# Shaping an antibody against ribosomal protein uL11

A helical lysine, met by a cluster of antibody aspartates in the starting model, marks this site on the large ribosomal subunit protein uL11 C-terminal domain-containing protein. Around it lie glutamates and loops that mix charged residues with methionine and glycine.

Target: MPVIVTVDTDTKDFKVEIGTPTVAALIAKETGIEKGSKMPGKEMAGDISFDSLVKVARLKMPSLKVKSLKSAVKTVIGTCVSMGISIDGKNPKEVLAEIDSGKYDDYLEKAT

Starting antibody Fv: VH: QVQLQESGPGLVKPSQTLSLTCSFSGFSLSTGYVELGWIRQPSGKGLEWLAYIDSDGDTEYNPSLKSRLTISKDTSKNQVSLKITSVTAADTAVYFCARDLFNSDAYWGQGTLVTVSS VL: DIQMTQSTSSLSASVGDRVTITCRASQRIYNFLAWYQQKPGKAVKLLIYYTNRLQSGVPSRFSGSGSGTDYTLTISSLQQEDFATYFCQQHSRLPLTFGQGTKLEIK

Predicted starting complex, target first:
Amino acid sequence: MPVIVTVDTDTKDFKVEIGTPTVAALIAKETGIEKGSKMPGKEMAGDISFDSLVKVARLKMPSLKVKSLKSAVKTVIGTCVSMGISIDGKNPKEVLAEIDSGKYDDYLEKAT
Amino acid sequence: QVQLQESGPGLVKPSQTLSLTCSFSGFSLSTGYVELGWIRQPSGKGLEWLAYIDSDGDTEYNPSLKSRLTISKDTSKNQVSLKITSVTAADTAVYFCARDLFNSDAYWGQGTLVTVSS
Amino acid sequence: DIQMTQSTSSLSASVGDRVTITCRASQRIYNFLAWYQQKPGKAVKLLIYYTNRLQSGVPSRFSGSGSGTDYTLTISSLQQEDFATYFCQQHSRLPLTFGQGTKLEIK
Repeated sequence: MPVIVTVDTDTKDFKVEIGTPTVAALIAKETGIEKGSKMPGKEMAGDISFDSLVKVARLKMPSLKVKSLKSAVKTVIGTCVSMGISIDGKNPKEVLAEIDSGKYDDYLEKAT
Repeated sequence: QVQLQESGPGLVKPSQTLSLTCSFSGFSLSTGYVELGWIRQPSGKGLEWLAYIDSDGDTEYNPSLKSRLTISKDTSKNQVSLKITSVTAADTAVYFCARDLFNSDAYWGQGTLVTVSS
Repeated sequence: DIQMTQSTSSLSASVGDRVTITCRASQRIYNFLAWYQQKPGKAVKLLIYYTNRLQSGVPSRFSGSGSGTDYTLTISSLQQEDFATYFCQQHSRLPLTFGQGTKLEIK
């Protein structure tokens, strides 16, 4: 389990967190890619299942400082957009719009 | 249900501008994410992707034709349009409007024939 | 550009046959491949996306497989309504490119 120590160099305060890799690194691990697309929107780099995407979101919730799993999932989908990663074969922008329309609300509530 | 219908001039003279309109129903550019694009098929030849425009207004063009193509949308009319300048006989084709060719929900219109002839 | 090649332009088969149509990409496309059915006078229909995922409303006799550069569409028991032209499309990279099509004809 990585540990991240954050130090405020101005105040000399610090905090210790159970560290997680970046969202991008977790997506890369779940998809088996080395890095994201160099031309997002023009070239796809990989695909992640929705279940794996939710797993990443749950792991990153403390670091993302969001109040809901839905918000965390939307943040992770945003990273999929920038990396060129499809979600269950769908364009991540399409999945993001489906989240906003409430299509996954029941699933996400139960997974909270 | 999703429907797309192309309309165009049927016949265009060389050097003129070809204008095509795709009218669609069963979805909106304002209430979700979609991409709308144009594909053509010359007689006896393969399909050629021309351009797309998405709900965010982002556009992409086939590099081989980019200097002659303009894609635009009218969200309130549920329409997407394509203009091709300086047409020649090589632009004679059936032109298709399609939704979401970049993902899992692709839908196509029935196509409209455009002939470029003197 | 990624070239998509369907080596067979025409294929004859009978109702009830198992039919396989192949598609090859000029470079890896990482399973970003779709299969379409085209009939004269009708809208092109999506059958399979992301190599092997069946579009809603498409009969289960259709299936897809493949990886890397080599992909296949299989019809397990050909029906009368399946006589059409089938083509693949990659969406790994712009410009989007299509195979030239395989026309499936009644024997």

Every structure and outcome here is computed, and none rests on a binding measurement. Antibody residues are labelled VH or VL, and numbering runs sequentially along each chain.

## Trial 1: VH Y33F

VH Y33, in CDR-H1, rests against target K93 and E94. What happens when Y33F removes its hydroxyl?

Result: Predicted affinity is far lower. The model no longer places the antibody reliably. The hydroxyl appears to matter, although the parent shows no hydrogen bond from it to the target.

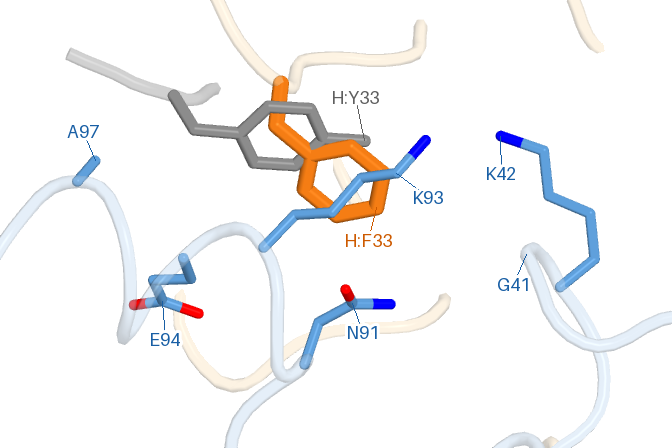
VH Y33F near target K93 and E94, with the old side chain gray, the new one orange and target residues blue. Each close-up shows one of several predicted models, with close polar atoms joined by dashes; the discussion ignores those that don't recur across predictions.

## Trial 2: VL Y50N

VL Y50, in CDR-L2, lies against target D47 and G89. How does the smaller amide of Y50N fare?

Result: The change is predicted to be tolerated, ranking about level with the parent, which is kept. Asparagine only grazes target D47, S86 and G89, suggesting that the ring is dispensable.

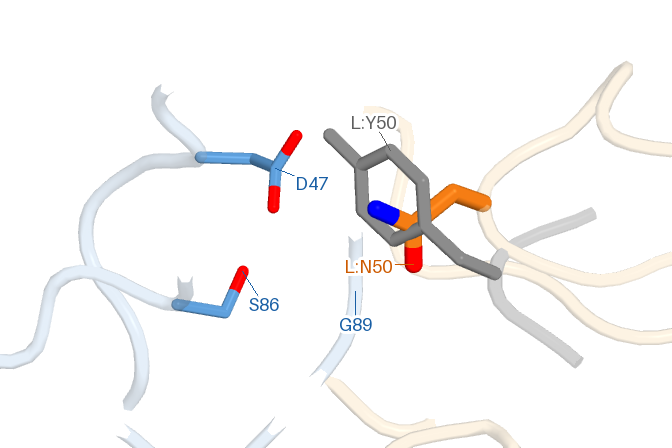
VL Y50N beside target D47, S86 and G89.

## Trial 3: VH Y33V

What if VH Y33V replaces the ring lying on target K93 and E94 with a short, branched side chain?

Result: The variant ranks far lower, with no dependable binding pose. Valine probably lacks both the reach and the polarity for this charged surface.

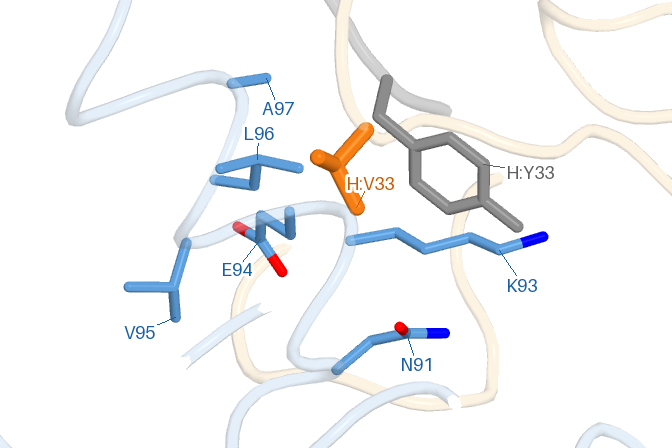
VH Y33V laid onto the parent's pose, near target N91, K93 and E94.

## Trial 4: VL F32Y + VL S92W

VL F32, in CDR-L1, touches target M44 and G46, while VL S92, in CDR-L3, shares a backbone hydrogen bond with target M44. What follows from enlarging both?

Result: The pair is predicted to be very damaging. No reliable pose emerges. Crowding around target M44 is plausible, but neither change can be singled out.

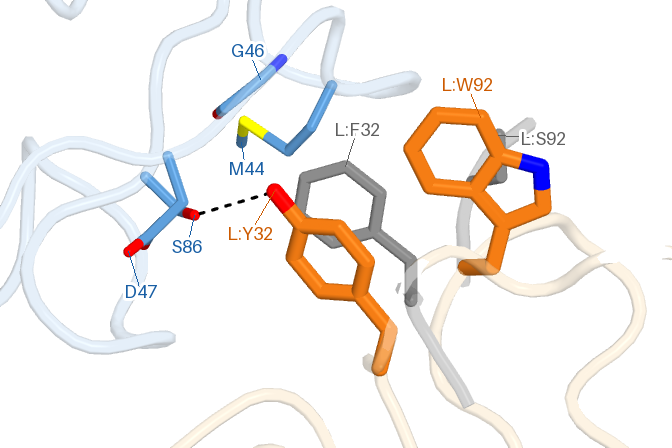
VL F32Y + VL S92W around target M44 and G46.

## Trial 5: VH S104K + VL S92R

VH S104, in CDR-H3, brushes target G89, K90 and E94, and VL S92 bonds to the backbone of target M44. How do two long, positive side chains compare?

Result: This variant is predicted to bind far more tightly and becomes the parent. VH K104 makes a backbone hydrogen bond with target G89 and leans on K90. VL R92 keeps the backbone pairing, adds another hydrogen bond to the target M44 backbone and forms a salt bridge with target E43. Either change, or both, may supply the gain.

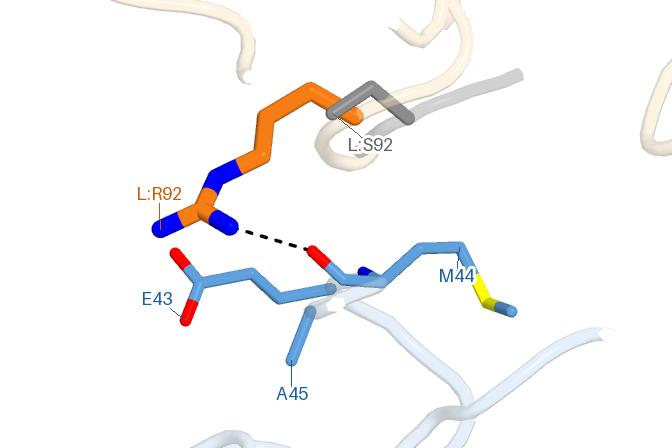
VL S92R with target E43, M44 and A45.

## Trial 6: VH F102R

VH F102, in CDR-H3, has only glancing contact with target G89. What does arginine do in its place?

Result: Predicted affinity is higher, and the change is carried forward. VH R102 hydrogen-bonds to the backbone of target G41, and its loop neighbors gain contacts with target G89 and N91. A long hydrogen-bond donor probably exploits backbone that phenylalanine cannot.

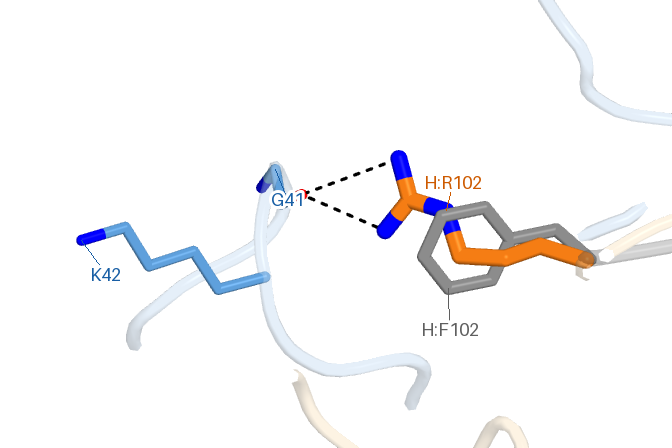
VH F102R beside target G41 and K42.

## Trial 7: VH Y33D

VH Y33 now covers target N91, K93 and E94. How does a short acid fare beside that lysine?

Result: Y33D is computed to be strongly unfavorable, and the pose becomes uncertain. Aspartate gives up the ring's broad surface and may be repelled by target E94.

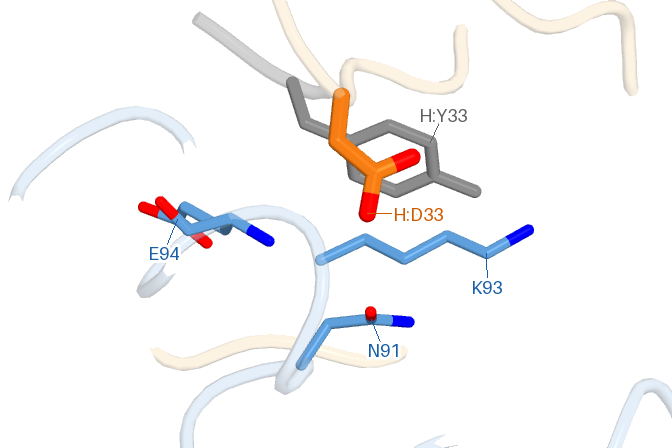
VH Y33D near target N91, K93 and E94.

## Trial 8: VH Y33A + VL L94N

VH Y33 spans target N91, K93 and E94. VL L94, in CDR-L3, holds target K42 through packing and a backbone hydrogen bond. What if they become alanine and asparagine?

Result: The pair ranks far lower. VH A33 reaches only target N91, and VL N94 retains only the backbone bond. Lost packing at either position could be responsible.

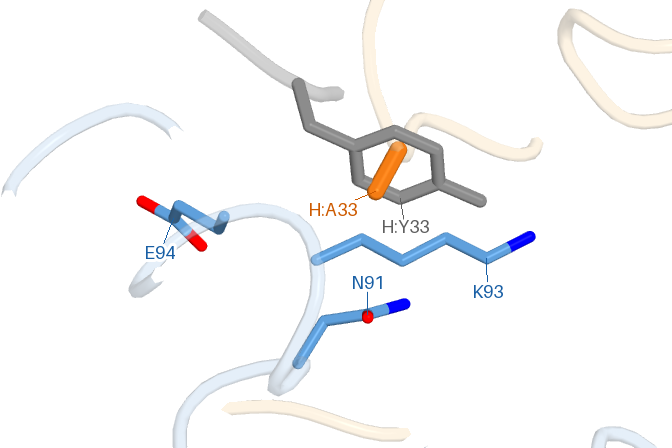
VH Y33A with target N91, K93 and E94.

## Trial 9: VH N103S

VH N103, in CDR-H3, touches target K90 and hydrogen-bonds to E94 and the N91 backbone. What is the effect of shortening it to serine?

Result: The change is predicted to be advantageous and joins the parent. VH S103 keeps only the hydrogen bond to target E94, so the contacts do not explain the gain.

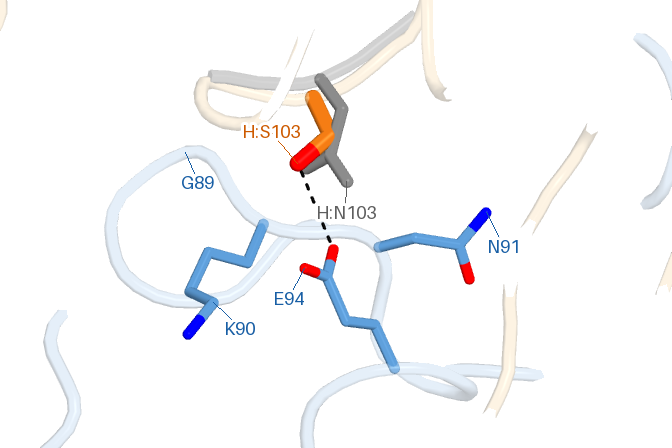
VH N103S among target K90, N91 and E94.

## Trial 10: VH E60D + VL F32Y

VH E60, in CDR-H2, lies along target K42 and forms a salt bridge with it. VL F32 covers target M44, A45 and G46. How do two conservative changes fare together?

Result: The variant is predicted to bind far more weakly. VH D60 keeps the salt bridge but loses the packing. VL Y32 gains hydrogen bonds to target S86 and the G46 backbone but no longer lies against A45 and G46. The new bonds may not repay the lost fit, though the two changes cannot be separated.

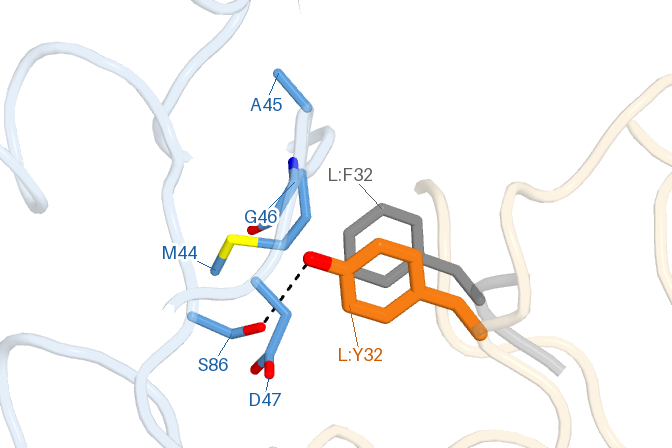
VL F32Y with target M44, A45, G46 and S86.

## Trial 11: VL Y50K + VL R93N

VL Y50 touches target D47. VL R93, in CDR-L3, rests on target M39 and E43, forming a salt bridge with the latter. What if the first position gains a positive charge and the second loses one?

Result: Predicted affinity is lower. VL K50 contacts target D47 without a salt bridge, while VL N93 loses both the bridge to target E43 and the M39 contact. Since VL position 50 tolerates asparagine, R93N is the likelier cause, though it is not tested alone.

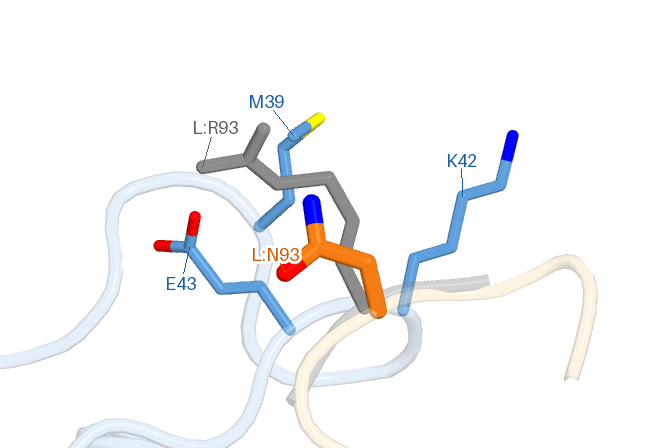
VL R93N near target M39, K42 and E43.

## Trial 12: VH R102E

VH R102 hydrogen-bonds to the backbone of target G41. What does reversing its charge do?

Result: R102E ranks far lower. Glutamate merely skims target G89 and N91. Its carboxylate cannot donate a hydrogen bond to a backbone carbonyl, and it may be unwelcome in an already acidic interface.

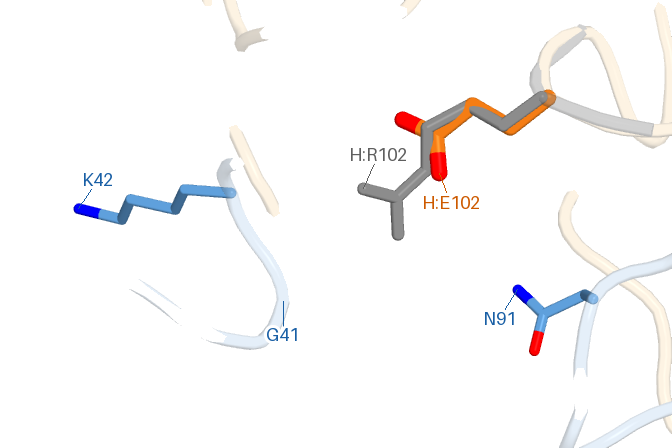
VH R102E with target G41, K42 and N91.

## Trial 13: VH Y33E

VH Y33 sits on target N91, K93 and E94. How does glutamate, with more reach than aspartate, compare with it?

Result: Predicted binding is far weaker. VH E33 still touches target K93 and E94, but the hydrogen bonds from VH E35 to target N91 and from VH S103 to target E94 disappear. The added acid may unsettle this polar network.

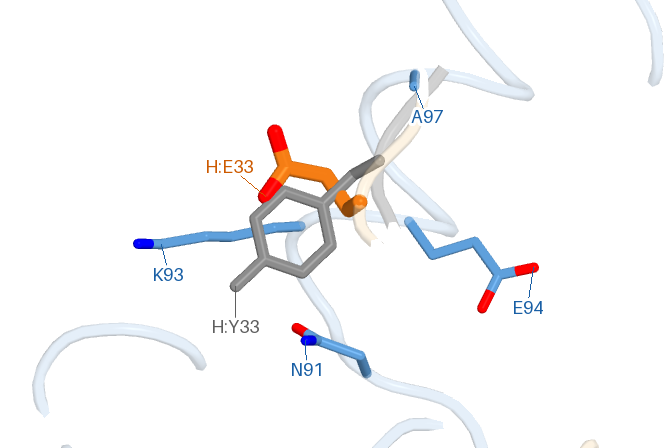
VH Y33E beside target N91, K93 and E94.

## Trial 14: VH D58S + VL F32N

VH D58, in CDR-H2, now hardly reaches target K93, while VL F32 covers target M44, A45 and G46. What happens with small, neutral, polar residues at both?

Result: The combination is computed to be highly unfavorable. VH S58 has no lasting target contact, and VL N32 trades the ring's packing for a hydrogen bond to the target M44 backbone. The lost ring seems the larger cost, but this pairing cannot establish that.

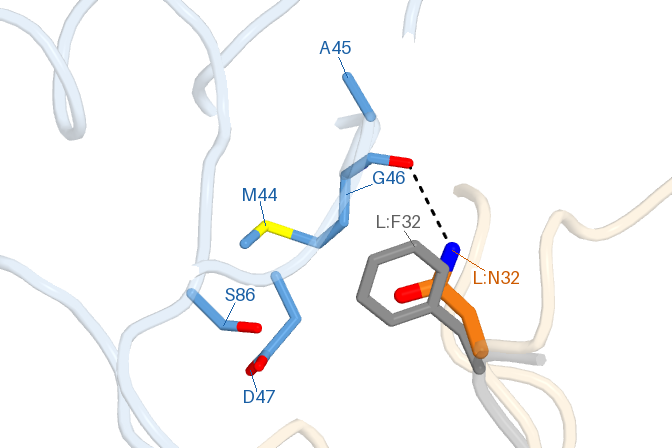
VL F32N against target M44, A45 and G46.

## Trial 15: VL R92I + VL R93W

Both arginines form salt bridges with target E43. VL R92 also bonds to target M44, and VL R93 touches target M39. How do hydrophobic replacements fare near these methionines?

Result: The pair is predicted to be severely damaging. VL I92 nestles against target M44, and VL W93 against target M39, K42 and E43, but both salt bridges vanish. Charge pairing appears to be worth more here than added nonpolar contact.

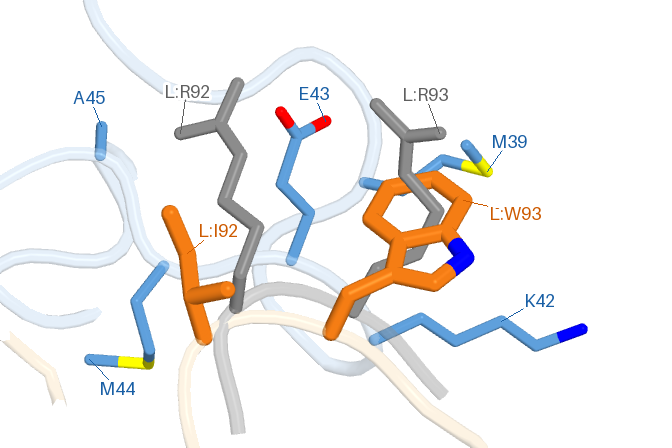
VL R92I + VL R93W around target M39, E43 and M44.

## Trial 16: VH Y33W

VH Y33 lies across target N91, K93 and E94. What does the larger ring system of tryptophan do there?

Result: Predicted affinity is about unchanged, and the parent stays. VH W33 covers the same residues, although VH E35 loses its hydrogen bond to target N91. Like tyrosine, tryptophan combines an aromatic face with a polar group, which may be what the other replacements lack.

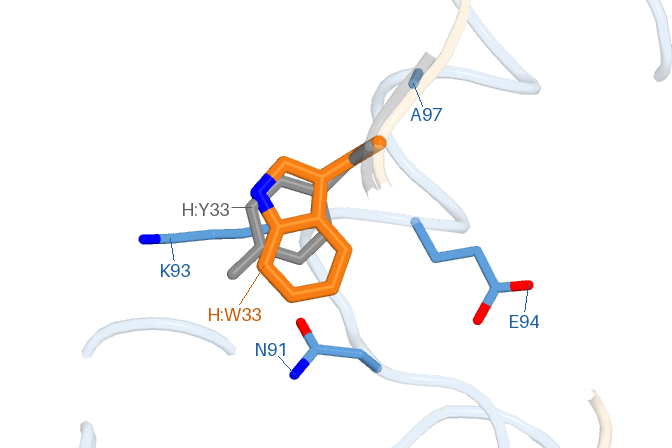
VH Y33W over target N91, K93 and E94.

## The final design

The best design carries VH F102R + VH N103S + VH S104K + VL S92R. It ranks far higher than the start, and its interface is predicted with confidence.

Final Fv: VH: QVQLQESGPGLVKPSQTLSLTCSFSGFSLSTGYVELGWIRQPSGKGLEWLAYIDSDGDTEYNPSLKSRLTISKDTSKNQVSLKITSVTAADTAVYFCARDLRSKDAYWGQGTLVTVSS VL: DIQMTQSTSSLSASVGDRVTITCRASQRIYNFLAWYQQKPGKAVKLLIYYTNRLQSGVPSRFSGSGSGTDYTLTISSLQQEDFATYFCQQHRRLPLTFGQGTKLEIK

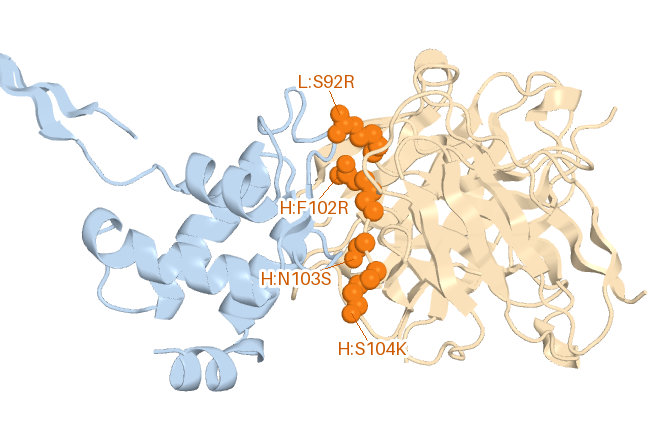
The whole final complex, with the target pale blue, the antibody pale orange and side chains that differ from the start as orange spheres.

## What this target wants

Against target N91, K93 and E94, the predictions favor an aromatic residue with a polar group, tyrosine or tryptophan, at VH 33. In CDR-H3 they favor arginine at VH 102 to reach the target G41 backbone, and serine over asparagine at VH 103 beside target E94. Lysine at VH 104, next to target G89 and K90, is supported only jointly with VL R92.

Along the target stretch from M39 to G46, the best-ranked designs place arginines at VL 92 and 93 around E43 and phenylalanine at VL 32 over M44 to G46, with VH E60 and VL L94 against target K42. These preferences come from paired changes, so each is less certain. VL 50 appears more forgiving.

The predictions argue against phenylalanine, small residues or acids at VH 33, an acid at VH 102, and giving up the salt bridges to target E43. Every variant that alters VL F32 also ranks far lower, even when it gains hydrogen bonds.